# Designing a nanobody against a bacterial CoA-binding protein

The target was a bacterial CoA-binding protein, or possibly one domain of it: MNPTEYGLIAVVGVSDNASKYGYKIFRDLLKAGYPVKGVNPKGGFVLGNRLYPSLDEIEKRPDLVITVIPPDATVAVIEQCNKLGIKTVWMQPGSESPAALKKAKLYGIKTVTACFMVQKGVW

The starting binder was a nanobody: QVQLQESGGGLVQAGGSLRLSCAKSGRGFFDFSMGWFRQAPGKEREFVAAINYFDGSTNYADSVKGRFTILRDKGMNTAYLQMNSLEPEDTAVYYCAAKVLSLVEGSLEVFWGQGTQVTVSS

Computed backbone of the complex, before any changes:
Amino acid sequence: MNPTEYGLIAVVGVSDNASKYGYKIFRDLLKAGYPVKGVNPKGGFVLGNRLYPSLDEIEKRPDLVITVIPPDATVAVIEQCNKLGIKTVWMQPGSESPAALKKAKLYGIKTVTACFMVQKGVW
Amino acid sequence: QVQLQESGGGLVQAGGSLRLSCAKSGRGFFDFSMGWFRQAPGKEREFVAAINYFDGSTNYADSVKGRFTILRDKGMNTAYLQMNSLEPEDTAVYYCAAKVLSLVEGSLEVFWGQGTQVTVSS
């Protein structure tokens, strides 16, 4: 059986601070072998990977965007996803807001509001 | 639609070993974890083991710790359950489960296999 295509993941809110969830999620996706790019407006490097300043600078369009950023910033990410044709956004706890969810619904963007770390521990 | 196919069940003597496999297929999904559950006659289905595909962390029911090991292949489409030091109490139908994000629906979903019988004789 051929594996399903995973698609490209973008994690918005990756920093070099190993105690932050953006770092941890990025690390875990890299370790699992998923194609993933990190986004931080300040750029930089994390775990040997260059961070992109914005979603539109990533060469391939991501199939999934994971946000680990304040709710205010998530609204702007939803707008970028609409412009880029990205259809699925996974908002971590603390990253969602009524405004972001309303805008995602308006744009036909599917949203997931669940904690990445809880998913691995729930079973 | 995700589809799960278990294999490797059968009859084994107490103290023996068995390795179950679960092959996952389907499109438009992002994998979180795969796990094994079991159901003995007259009992509720119970958790056995799970592996998280993001960081490789594992979780086990207390009753199987030290005896069972969950593994996955590098292709992320197959999970295994290595069962050592089997006891008659391990007799059950074993079900594979996969927790995924459906990229089409934008929802977290759990899919189940049909089950495979494991029988441990004394």

At the starting site, binder Phe30 lay against target Ile9, Tyr34 and Leu64, while CDR2 reached the helices bearing target Asp28, Phe116 and Lys120. The target's last residue, Trp123, sat among framework, CDR2 and CDR3 side chains.

All structures and binding outcomes here came from prediction, not measurement. Numbering is sequential along each chain rather than by an antibody scheme, and residues belong to the binder unless assigned to the target. Each variant was made from, and compared with, the best design so far, called the template.

1. With arginine 27 to glutamate and phenylalanine 54 to asparagine, the predicted binding outlook was negative. Arg27 had only grazed target Thr4, whereas Phe54 had rested against target Asp28, Leu29, Tyr34 and Phe116. A small polar amide may have suited that largely hydrophobic patch poorly, but the variant could not be placed reliably, and the charge reversal could also have mattered. Neither substitution was kept.

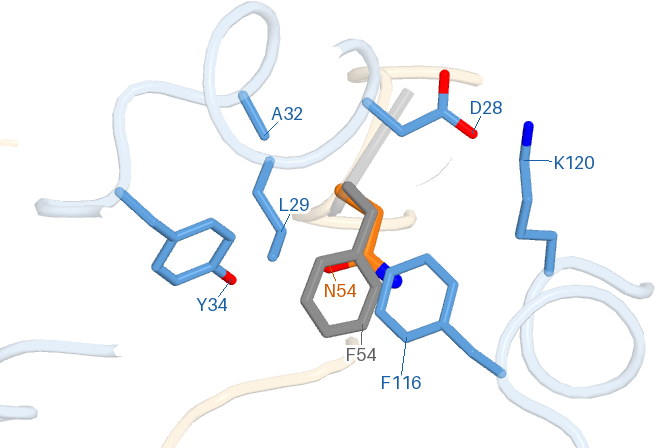
Phenylalanine 54 to asparagine near target Asp28, Tyr34 and Phe116, with the old side chain gray, the new one orange and target residues blue. Throughout, dashed lines are the polar contacts of just the one model drawn; the text goes by what most predictions agree on, which may be fewer bonds.

2. The verdict on aspartate 31 to leucine with glycine 35 to proline was improved predicted binding. Position 31 kept its backbone hydrogen bond to target Tyr34. Pro35 packed against target Trp123, which glycine had scarcely reached, although Asn59 and Ala97 lost their contacts with that residue. Proline's ring plausibly gave the indole more nonpolar surface, but neither substitution was tested alone. The variant became the template.

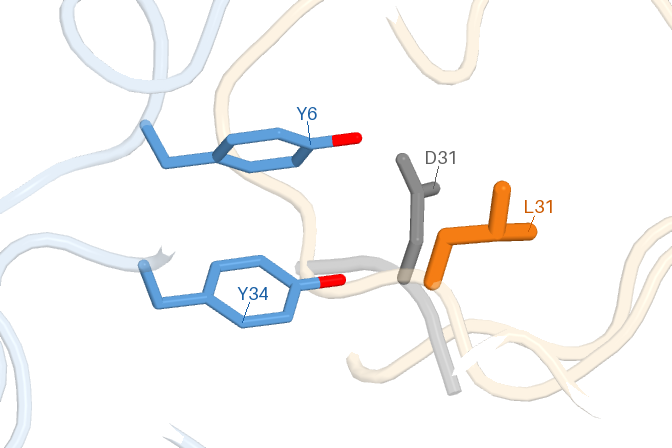
Aspartate 31 to leucine beside target Tyr6 and Tyr34.

3. Carrying leucine 31 to methionine and tyrosine 53 to threonine, the binder was about level with the template in modelled binding. The bond from position 31 to target Tyr34 persisted, as a backbone interaction can when a side chain changes, and both residues at 53 merely brushed target Ala32. Neither exchange seemed to alter much, and the template stayed.

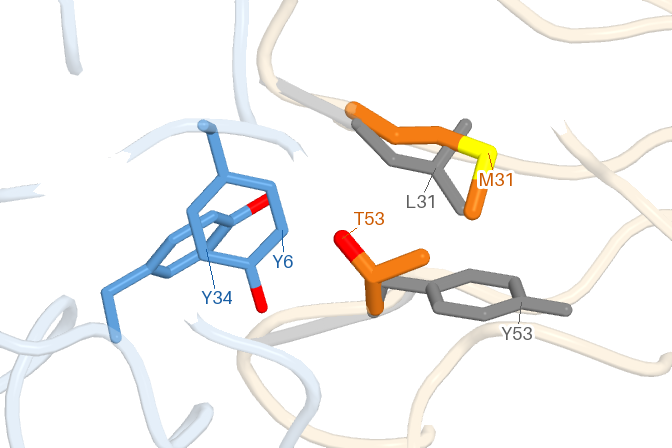
Leucine 31 to methionine and tyrosine 53 to threonine, with target Tyr6 and Tyr34.

4. For leucine 108 to histidine, the computed effect on binding was unfavorable. Leu108, in CDR3, had leaned on target Val112 and Gln119. No dependable model of the new complex emerged, but the more polar imidazole was probably a poor replacement for an aliphatic contact. Leucine was retained.

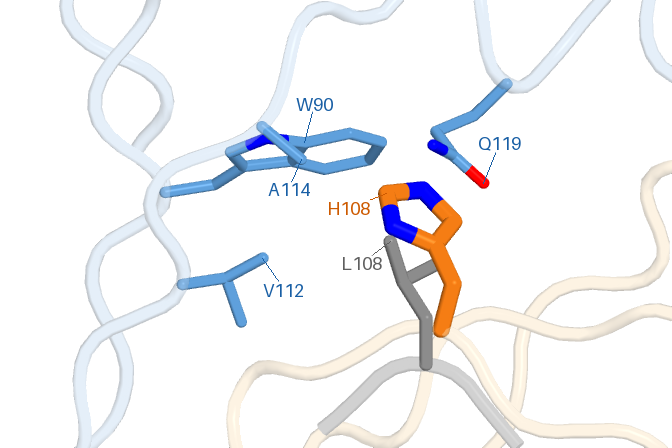
Leucine 108 to histidine, laid onto the template's pose near target Trp90, Val112 and Gln119.

5. With phenylalanine 54 to isoleucine and leucine 108 to valine, the expected binding outlook was negative. Ile54 still met target Asp28, Phe116 and Lys120 but no longer target Ala32 or Tyr34. The shorter Val108 lost target Val112 and hardly reached target Gln119. Both positions gave up packing, so this variant alone could not assign the cost, and it was set aside.

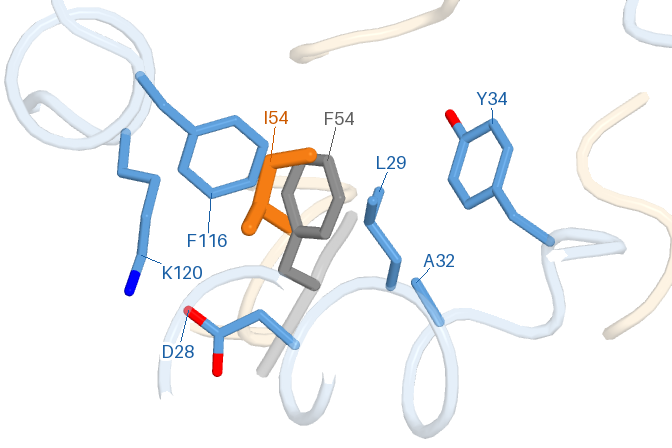
Phenylalanine 54 to isoleucine among target Asp28, Ala32, Tyr34, Phe116 and Lys120.

6. The verdict on phenylalanine 30 to tyrosine was greatly improved predicted binding. This CDR1 ring had contacted target Ile9, Leu29, Tyr34, Trp90 and Phe116 in the template. As tyrosine it lay against target Tyr6, Gly7, Ile9, Tyr34 and Leu64 and hydrogen-bonded to the backbone of target Gly7. Tyrosine apparently suited a hydrophobic patch edged by accessible backbone, offering both a ring and a polar tip. It was carried forward.

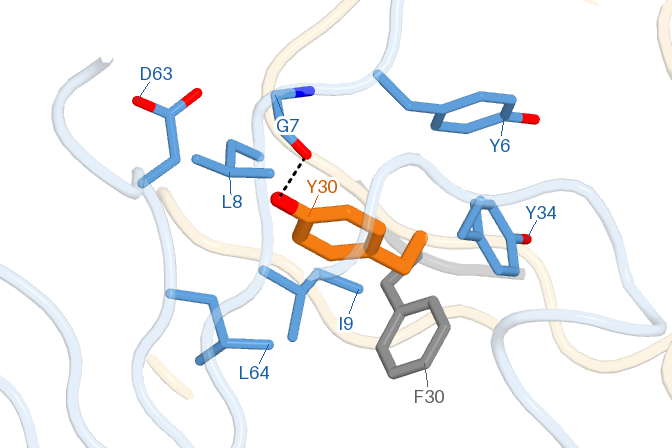
Phenylalanine 30 to tyrosine with target Tyr6, Gly7, Ile9, Tyr34 and Leu64.

7. Carrying phenylalanine 54 to isoleucine, now alone, the binder surpassed the template in computed binding. Ile54 lost target Ala32 but kept target Asp28, Tyr34, Phe116 and Lys120, and framework Phe47 gained contact with target Trp123. These small shifts did not clearly explain the gain. The result pointed to Val108 as the liability in variant 5, although position 30 had also changed since then. Ile54 joined the template.

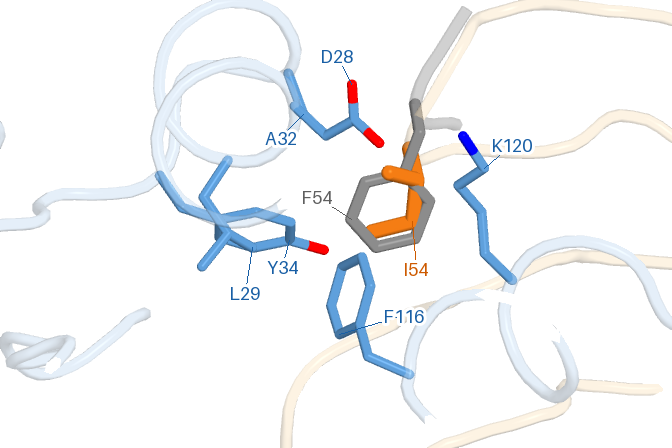
Phenylalanine 54 to isoleucine beside target Asp28, Tyr34, Phe116 and Lys120.

8. For phenylalanine 29 to leucine, the predicted effect on binding was strongly unfavorable. Phe29 had packed against target Tyr6, and the variant's placement was uncertain. Since leucine is also hydrophobic, the size or flat face of the ring probably mattered, either against the target or in shaping CDR1. Phe29 stayed.

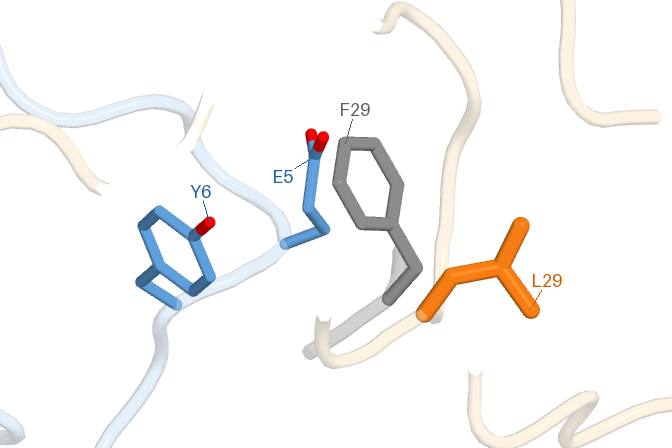
Phenylalanine 29 to leucine near target Glu5 and Tyr6.

9. With proline 35 to tyrosine and glycine 106 to arginine, the modelled binding outlook was strongly negative. Pro35 had supported target Trp123, and Gly106 had skimmed the target strand from Lys110 to Val112. Either bulky replacement could have crowded the interface, though no trustworthy structure was available to show it. Both were dropped.

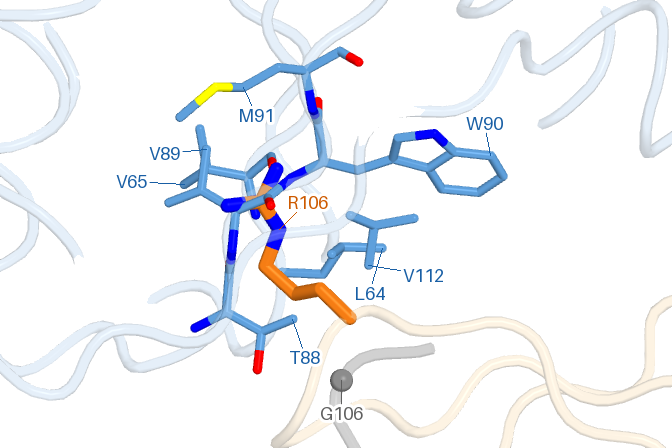
Glycine 106 to arginine, laid onto the template's pose near target Leu64, Thr88, Trp90 and Val112.

10. The verdict on leucine 31 to asparagine with phenylalanine 32 to leucine was sharply reduced predicted binding. Leu31 had bonded to target Tyr34 through its backbone, whereas Phe32 had spanned target Trp90, Phe116, Gln119 and Lys120. Losing that broad aromatic contact seemed the likelier cause, but the substitutions were not separated and the complex could not be modelled with confidence. The template stood.

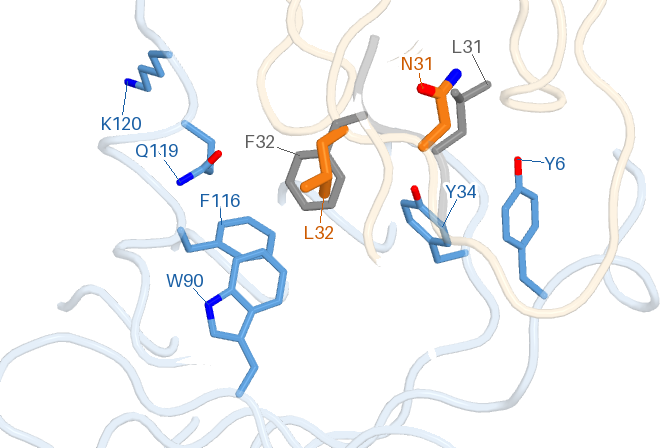
Leucine 31 to asparagine and phenylalanine 32 to leucine, with target Tyr34, Trp90, Phe116, Gln119 and Lys120.

11. Carrying tyrosine 30 to isoleucine, the binder fell far below the template in expected binding. Ile30 still touched target Ile9 and Tyr34 but lost target Tyr6, Gly7 and Leu64, along with the hydrogen bond. Elsewhere, Lys99 lost a hydrogen bond to target Gln119. A short, branched side chain apparently could not reach across this patch, and tyrosine remained.

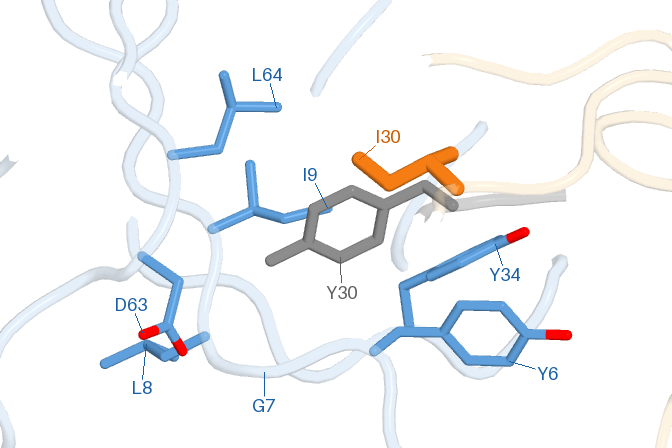
Tyrosine 30 to isoleucine among target Tyr6, Gly7, Ile9, Tyr34 and Leu64.

12. For alanine 50 to aspartate, the computed effect on binding was strongly unfavorable. Ala50 had lined the pocket that received target Trp123. The variant had no reliable bound arrangement, but the cost of burying a carboxylate beside the indole offered a reasonable explanation. Alanine was kept.

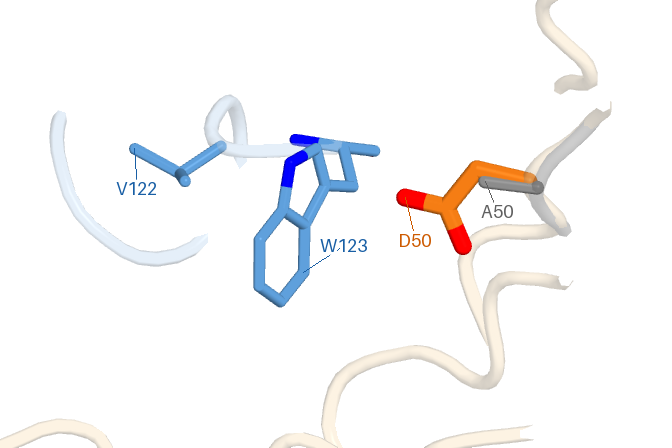
Alanine 50 to aspartate, laid onto the template's pose beside target Val122 and Trp123.

13. With lysine 99 to arginine and leucine 108 to phenylalanine, the predicted binding outlook was positive. Arg99 preserved lysine's hydrogen bonds to the backbone and side chain of target Gln119 and its packing against target Trp123, and it added target Val122. Phe108 met target Trp90 and Gln119, as leucine had in this template. The larger, flatter groups may have covered this surface more fully, though their separate contributions were unknown. Both entered the template.

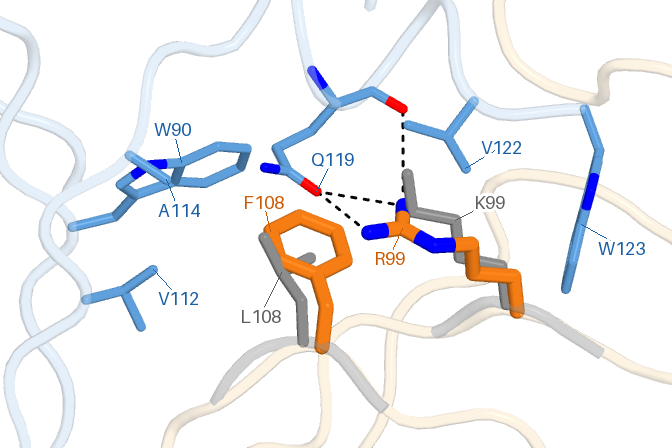
Lysine 99 to arginine and leucine 108 to phenylalanine, with target Trp90, Gln119, Val122 and Trp123.

14. The verdict on tyrosine 30 to phenylalanine with asparagine 52 to serine was reduced modelled binding. Phe30 kept the same packing partners but lacked the hydroxyl to bond with target Gly7. The shorter Ser52 lost asparagine's hydrogen bond to the backbone of target Lys120. Either missing bond could have accounted for the decline, and neither substitution was adopted.

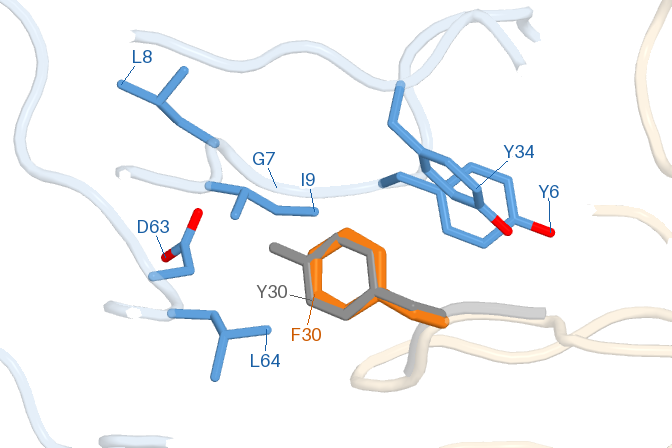
Tyrosine 30 to phenylalanine near target Tyr6, Gly7, Ile9 and Tyr34.

15. Carrying glycine 26 to phenylalanine and leucine 31 to valine, the binder was impaired in predicted binding relative to the template. Gly26 had lightly touched target Thr4, whereas Phe26 lay against target Tyr6. Val31 kept the backbone bond to target Tyr34. However, Phe29 lost target Thr4 and Tyr6, and Tyr30 lost its packing against target Gly7. The new ring may have displaced useful neighbors, or valine may have shifted the loop. The template was retained.

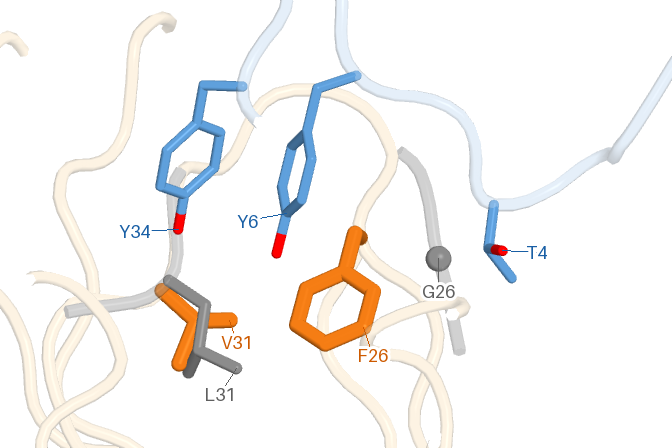
Glycine 26 to phenylalanine and leucine 31 to valine, with target Thr4, Tyr6 and Tyr34.

The best design was variant 13, which had accumulated Tyr30, Leu31, Pro35, Ile54, Arg99 and Phe108. Its interface was modelled with confidence, and its predicted binding was far better than that of the starting nanobody.

Its sequence was: QVQLQESGGGLVQAGGSLRLSCAKSGRGFYLFSMPWFRQAPGKEREFVAAINYIDGSTNYADSVKGRFTILRDKGMNTAYLQMNSLEPEDTAVYYCAARVLSLVEGSFEVFWGQGTQVTVSS

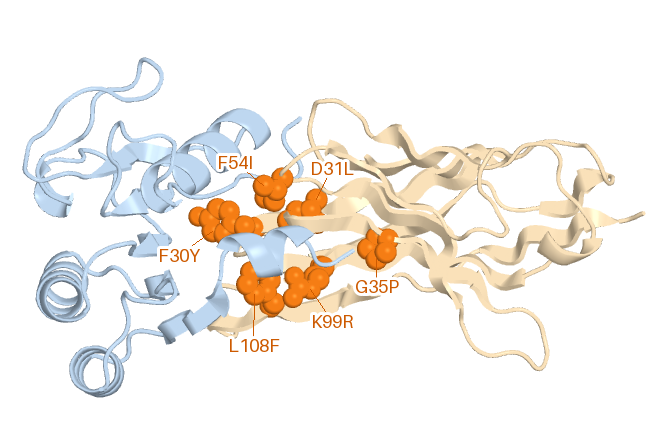
The whole final complex, with the target pale blue, the binder pale orange and side chains that differ from the start as orange spheres.

Against this target, the predictions favored an aromatic CDR1. The clearest preference was tyrosine at 30, packing on target Ile9, Tyr34 and Leu64 while bonding to the backbone of target Gly7. Beside it, Phe29 covered target Tyr6, and Phe32 covered target Trp90 and Phe116. Position 31 bonded through its backbone and appeared to accept leucine or methionine.

The predictions also favored a nonpolar pocket for target Trp123, with compact Pro35 and Ala50 alongside Phe37 and Val110. Around it, the preferred residues were isoleucine at 54 against target Phe116 and Lys120 and, on evidence from paired substitutions, hydrogen-bonding Asn52 and Arg99 and a large hydrophobic residue at 108. The models argued against aliphatic replacements at 29 or 30, aspartate at 50 and histidine at 108. Less certainly, they disfavored smaller side chains at 32 or 108, asparagine at 54, and added bulk at 26, 35 or 106.